# A minibinder on the surface of ribosomal protein L17

The surface we are looking at combines a helical face, the neighboring strands and a loop, with hydrophobic side chains set among polar and charged ones. It belongs to 50S ribosomal protein L17 from candidate phyla bacteria, and our binder has 70 residues, forming two helices and a tail.

Here is the target: MRHRRKGSRLNRKSNQLKALLRNLVTSLVLNDSIITTEAKVKTLIPVFDRLVLKGRKQEKREAIRDVKKVLFGEVAQRKFIEEIVPALEGRTSGFTTRTKIGFRDGDNAPIYKISILTEGVFSNQNPEVKSEKSEKIEA

And here is the starting binder: PSLFQRRMALQMALQPRVARLERLIRRAEAAGDERLARILRRMARRTIRMILRLEDPGLDADDEDEEEQQ

Every structure and outcome we discuss is predicted by a model, and none is measured. Each trial alters the current lead, our best design so far. The residues we change are always the binder's, and the partners they touch are the target's.

## The second helix and the tail

We begin with R49S and D65P. R49 forms a salt bridge with target D105, while D65 has no steady partner. From what the model says, the pair likely has no effect on binding. The bridge disappears, but the binder shifts and its I48 reaches target I101, so the bridge is either dispensable or compensated for.

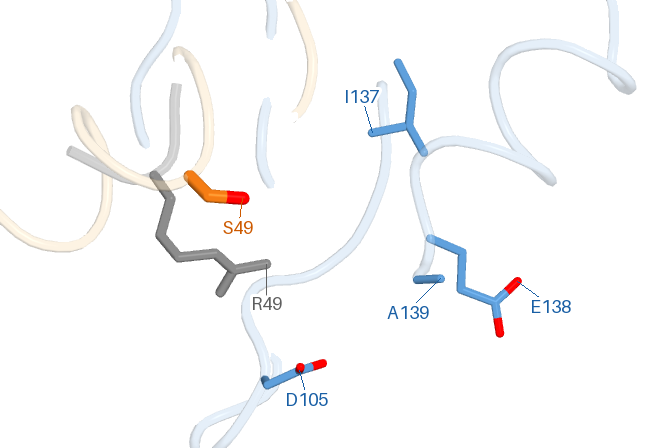
R49S near target D105, with the old side chain gray, the new one orange and target residues blue. Throughout, dashed lines are the polar contacts of just the one model drawn; the text counts only contacts that most of the models share.

Next come A61I and D65E, at tail positions without lasting target contacts. Versus the current lead, this variant is probably an equally good binder in the model. Neither new residue engages the target, and we keep the starting design.

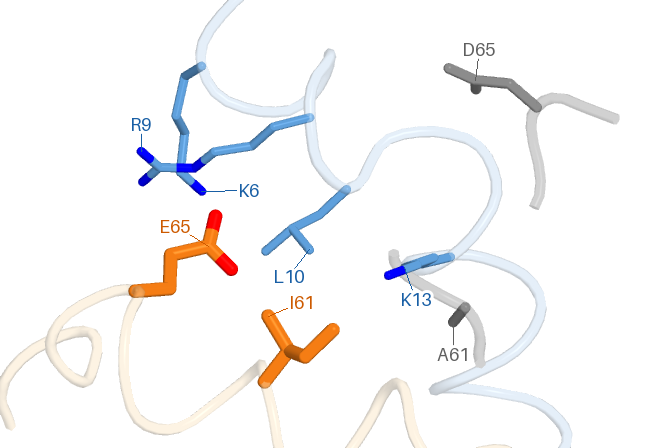
A61I and D65E near target R9 and K13, with the old binder laid onto the new pose.

## Where the target's helix meets its strands

Now take Q15N and E55Y. Q15 lies against target I34 and hydrogen-bonds to the I35 backbone; E55 touches target L20, L24 and K40 and hydrogen-bonds to T36. On evaluation, this variant is predicted to bind more weakly than the lead. The model cannot place it reliably. Shortening one hydrogen-bonding side chain or enlarging the other could be responsible.

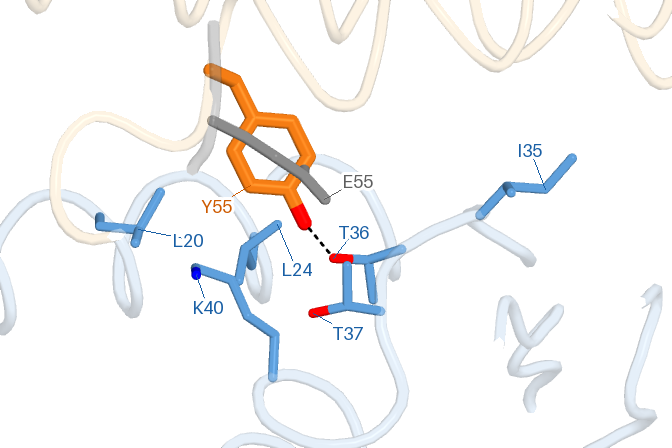
E55Y among target L20, L24, T36 and K40.

F4Y and Q15S alter that same glutamine and a ring resting on target Q16 and A19. Swapped into the lead, they are not expected to alter binding. Y4 keeps its packing and hydrogen-bonds to the Q16 backbone, while S15 bonds to target S27. These may offset the glutamine's lost contacts.

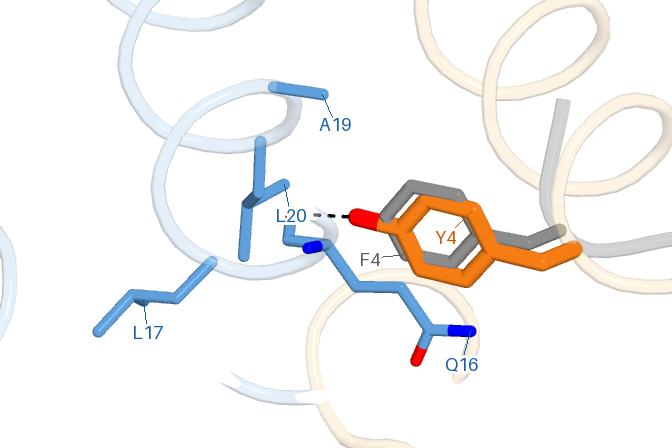
F4Y beside target Q16 and A19.

E22A and E55N replace two glutamates, one paired with target K113, the other bonded to T36. When they are introduced, predicted binding is weakened, and no dependable pose emerges. Both trials replacing E55 suggest that its reach and charge matter, though neither isolates it.

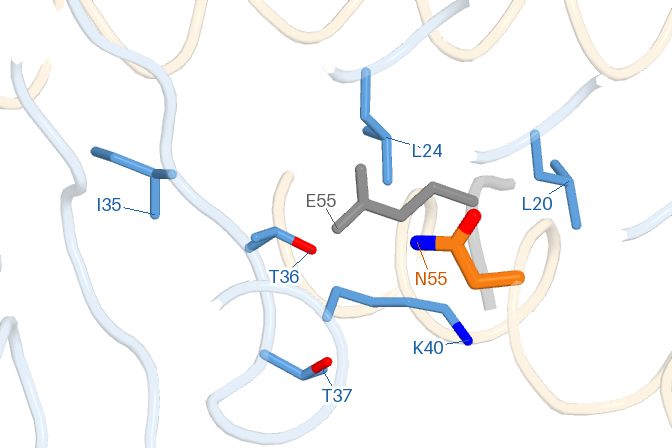
E55N among target L20, T36 and K40.

L52M changes a second-helix leucine that sits against target T36, R104 and I111. From what the model says, it likely enhances binding. Methionine keeps those partners and adds I35, perhaps because a longer, flexible chain fits the strands better. As the pose shifts, binder M12 meets target L24 and binder L59 meets target residue L17. We carry L52M forward.

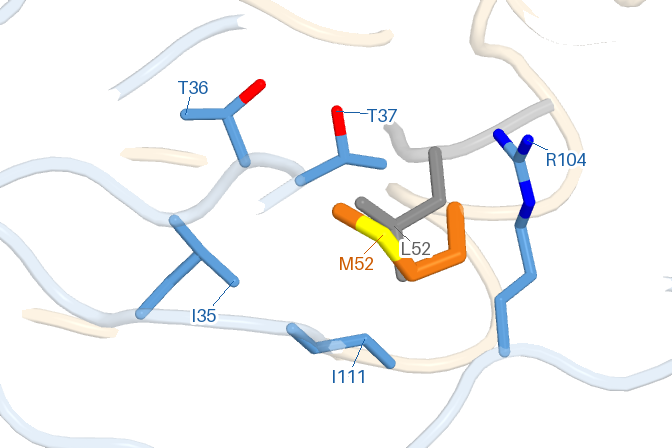
L52M against target I35, T36, R104 and I111.

## The helical face and the start of the tail

F4N and M8I sit on the first helix, where F4 now touches target Q16 and M8 covers A19, L20 and N23. Versus the current lead, this variant is probably the weaker binder, as modelled. N4 only grazes Q16, and I8 misses A19, so reduced packing is a plausible cause.

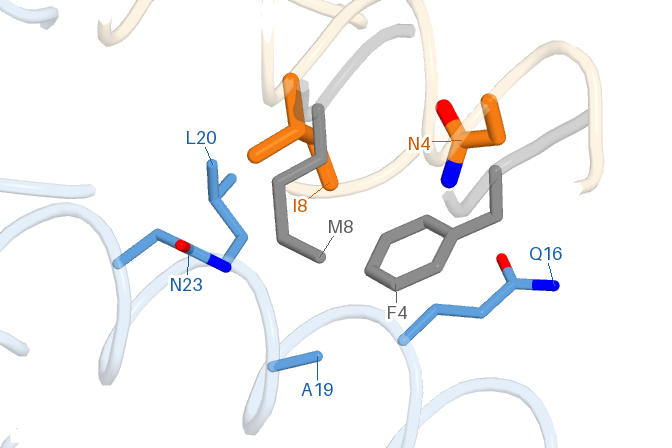
M8I and F4N facing target Q16, A19, L20 and N23.

Consider I48M with L59Y. I48 contacts target I35, I101 and I111, and L59 lies against target K13, L17 and L20. Once evaluated, this variant is predicted to bind far more weakly. Its placement is uncertain, so we can only suspect that one or both sites resist the new shapes.

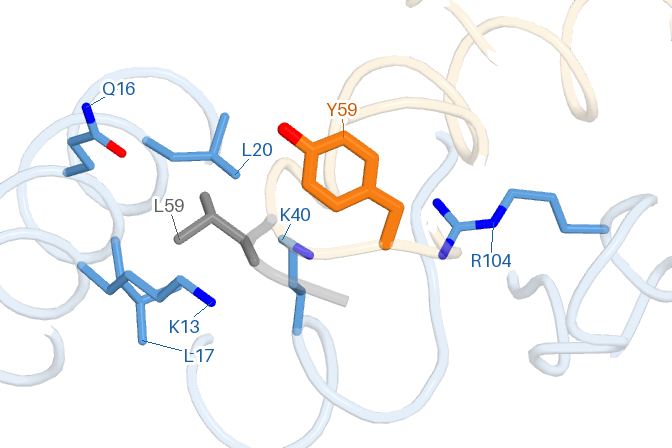
L59Y near target K13, L17 and L20, with the variant laid onto the earlier pose.

D60H replaces an aspartate paired with target K40. Swapped into the lead, it impairs predicted binding. Histidine finds no steady partner and the binder shifts, probably because a mostly neutral ring cannot replace the attraction to lysine.

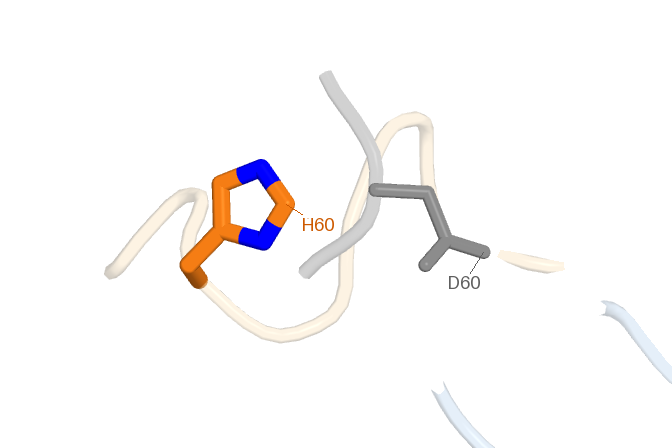
D60H, with the old binder laid onto the new pose.

F4S and M8T return us to the residues covering target Q16, A19, L20 and N23. When they enter the lead, computed binding is weakened. S4 loses contact and T8 retains only N23. Small polar side chains seem to cover this helix poorly, although we cannot separate the two changes.

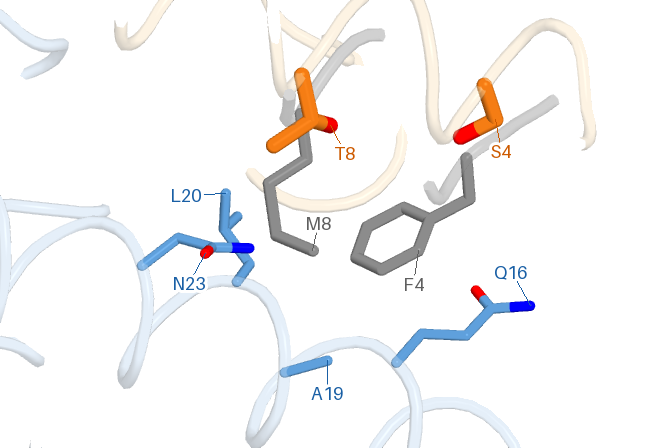
M8T and F4S facing target Q16, A19, L20 and N23.

## The strand edge

Q15L comes with A30L. Q15 holds the target's I35 backbone, while A30 has no regular partner. From what the model says, the pair likely diminishes binding. L30 makes no lasting contact; L15 rests on I34 and I35, but its side chain cannot hydrogen-bond. Since the tolerated serine could, polarity may matter here.

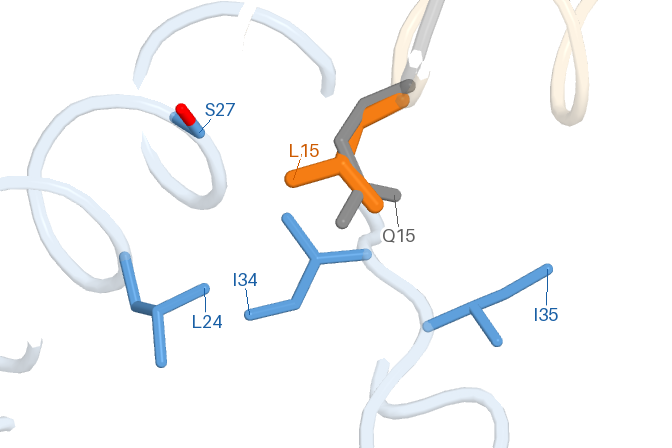
Q15L near target S27, I34 and I35, with the old binder laid onto the new pose.

M12V and Q15Y change that glutamine again, plus a methionine touching target N23 and L24. Versus the current lead, the variant is predicted to be a much weaker binder. No reliable pose results. Valine may reach too little or tyrosine may crowd the strand, but both are guesses.

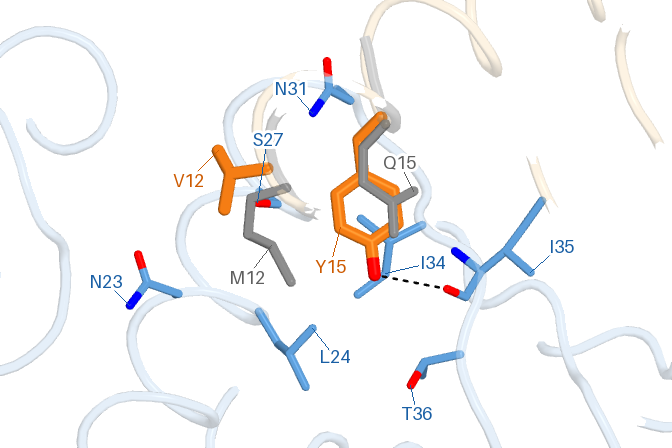
Q15Y and M12V near target N23, L24, I34 and I35.

## Along the tail

Now we try G32R and E64D. G32, between the helices, has no stable target contact, while E64 pairs with target R9. Evaluation predicts weaker binding than the lead's. Neither new residue holds the target. Aspartate may be too short for the bridge, and losing glycine may strain the turn.

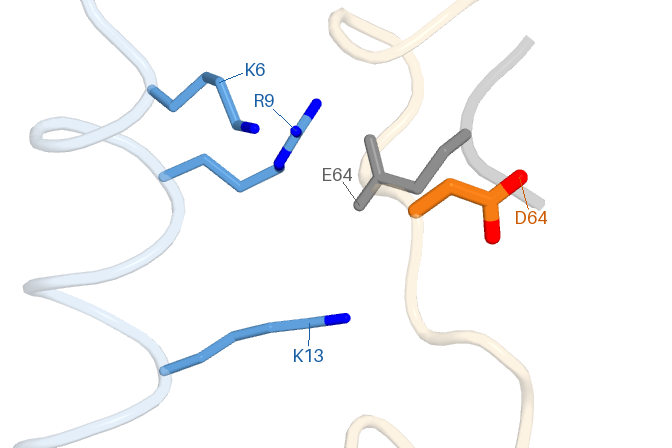
E64D near target K6, R9 and K13.

L59F alone changes the leucine against target K13, L17 and L20. Swapped in, it is expected to impair binding. The ring settles on no partner, and binder M12 loses target L24 as the pose moves. Together with the tyrosine trial, this suggests that aromatics fit poorly here.

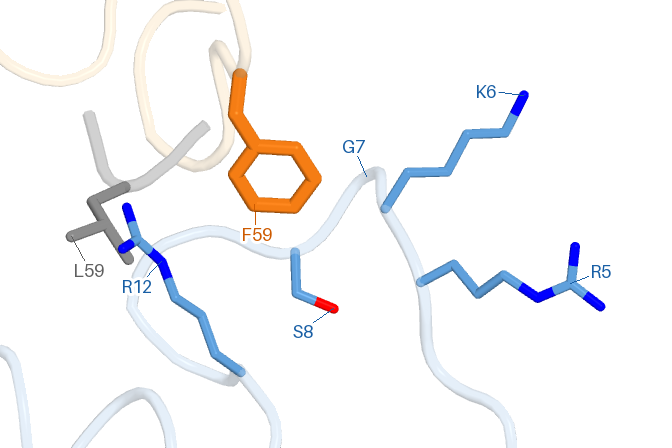
L59F with target R5, K6 and R12, the old binder laid onto the new pose.

## The first helix's polar contacts and the periphery

E22D shortens the acid that leans on target K113 and forms a salt bridge with it. From what the model says, this likely enhances binding. D22 keeps the bridge without the packing, and the pose shifts. A shorter chain may give up less freedom on pairing, but the contacts alone do not explain the gain. E22D joins the lead.

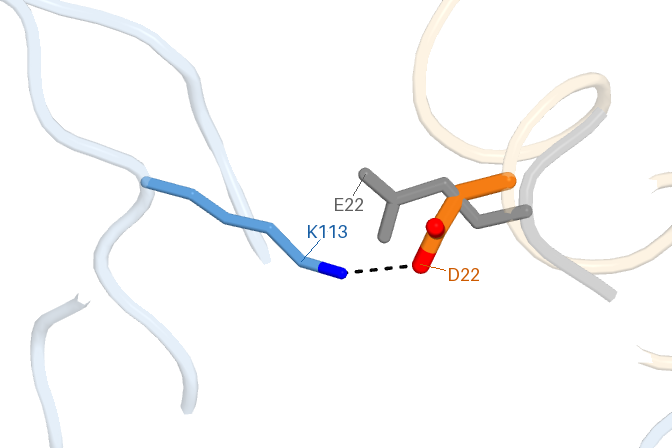
E22D beside target K113.

Next are P16A and L54V. P16 rests against target N31, and L54 has no steady partner. Versus the current lead, the model finds this variant probably the stronger binder. A16 only brushes N31 and V54 stays unengaged. Elsewhere, some packing is lost, but binder F4 regains target A19, and binder Q11 and the M8 backbone hydrogen-bond to target N23. Removing proline may relax the helix, though either change could contribute. We keep both.

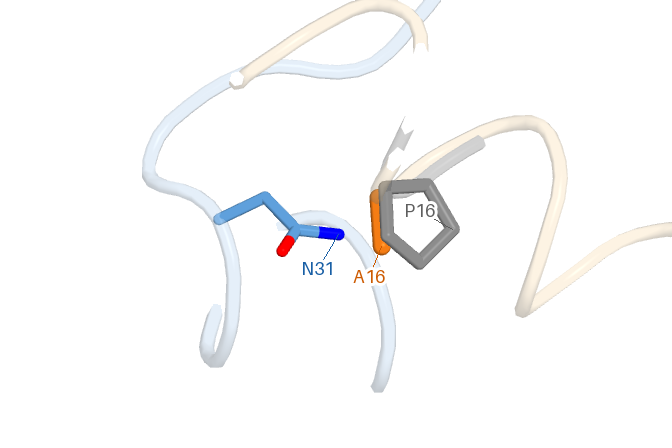
P16A beside target N31.

A16L and Q69F alter that alanine by target N31 and an unengaged tail residue. On evaluation, predicted binding is about as strong as the lead's. Leucine still only skims N31 and F69 finds no partner, so the added bulk apparently goes unused. We keep neither.

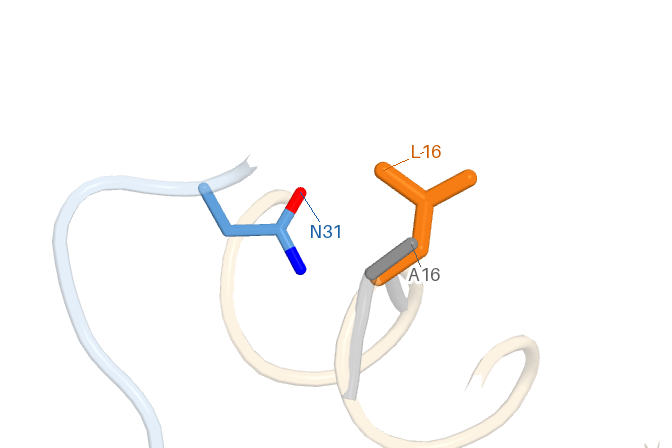
A16L beside target N31.

Then come Q11D and L36R. Q11 hydrogen-bonds to target N23, while binder L36 makes no lasting contact. Swapped into the lead, they boost predicted binding. D11 only lightly touches target L20, N23 and L24, and R36 has no steady partner. Packing rearranges, with binder M8 trading target L20 for A19 and binder M52 trading I35 for T37. These contacts offer no clear explanation. Both changes go forward.

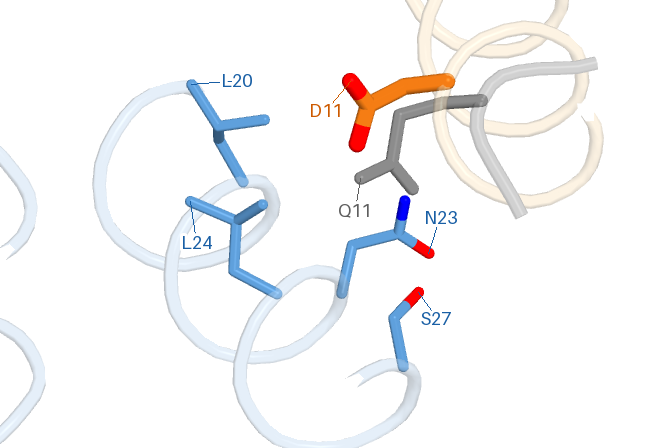
Q11D near target L20, N23, L24 and S27.

E66D shortens a tail acid with no stable partner. When it is introduced, modelled binding is left essentially unchanged. Aspartate is equally unengaged, which probably explains the result, and the lead stands.

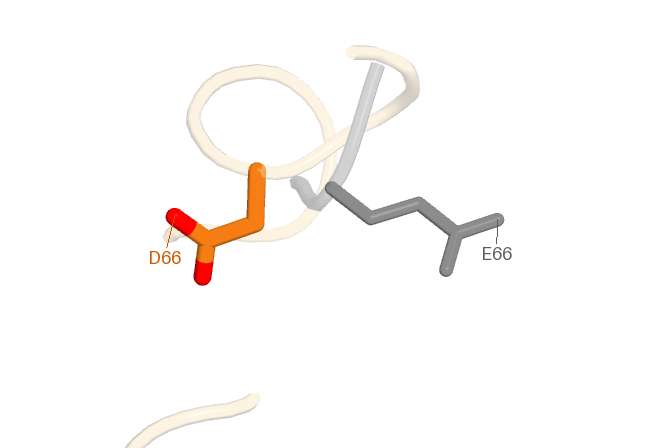
E66D, with the old binder laid onto the new pose.

## The whole interface

Our best design carries Q11D, P16A, E22D, L36R, M52 in place of L52, and L54V, and it is predicted to bind far better than the start.

Its sequence is: PSLFQRRMALDMALQARVARLDRLIRRAEAAGDERRARILRRMARRTIRMIMRVEDPGLDADDEDEEEQQ

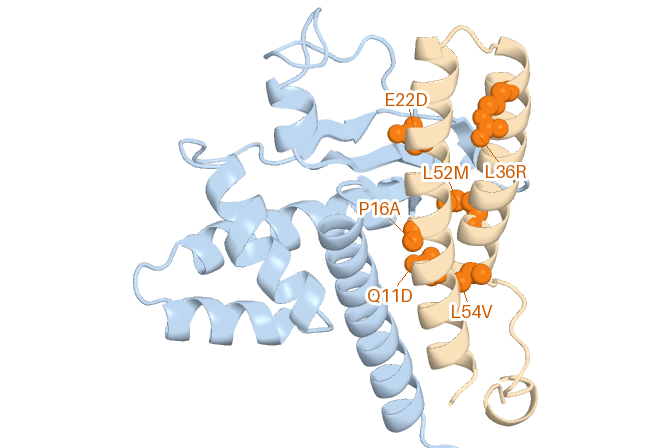
The final complex, with the target pale blue, the binder pale orange and side chains that differ from the start as orange spheres.

So what does this target want? The predictions favor substantial hydrophobic side chains along its helix, supplied by binder F4, M8 and M12. On the strands, they favor binder V18 and I48 against target I35, and a flexible methionine at 52. Between these patches, they favor hydrogen bonding, from binder Q15 to the target's I35 backbone and from binder E55 to target T36.

Around that core, they favor acids facing the target's basic residues: D22 with K113, D56 with K40 and R104, and D65 with R9. Binder R26 adds a bridge to target E119. The changes at 16 and 54, and at 11 and 36, are supported only as pairs.

The predictions argue against shrinking binder positions 4 and 8 together and, more tentatively, against hydrophobic or bulky residues at 15 and replacing E55. They also disfavor aromatics at 59 and histidine at 60, even though neither position keeps a steady contact in the final complex.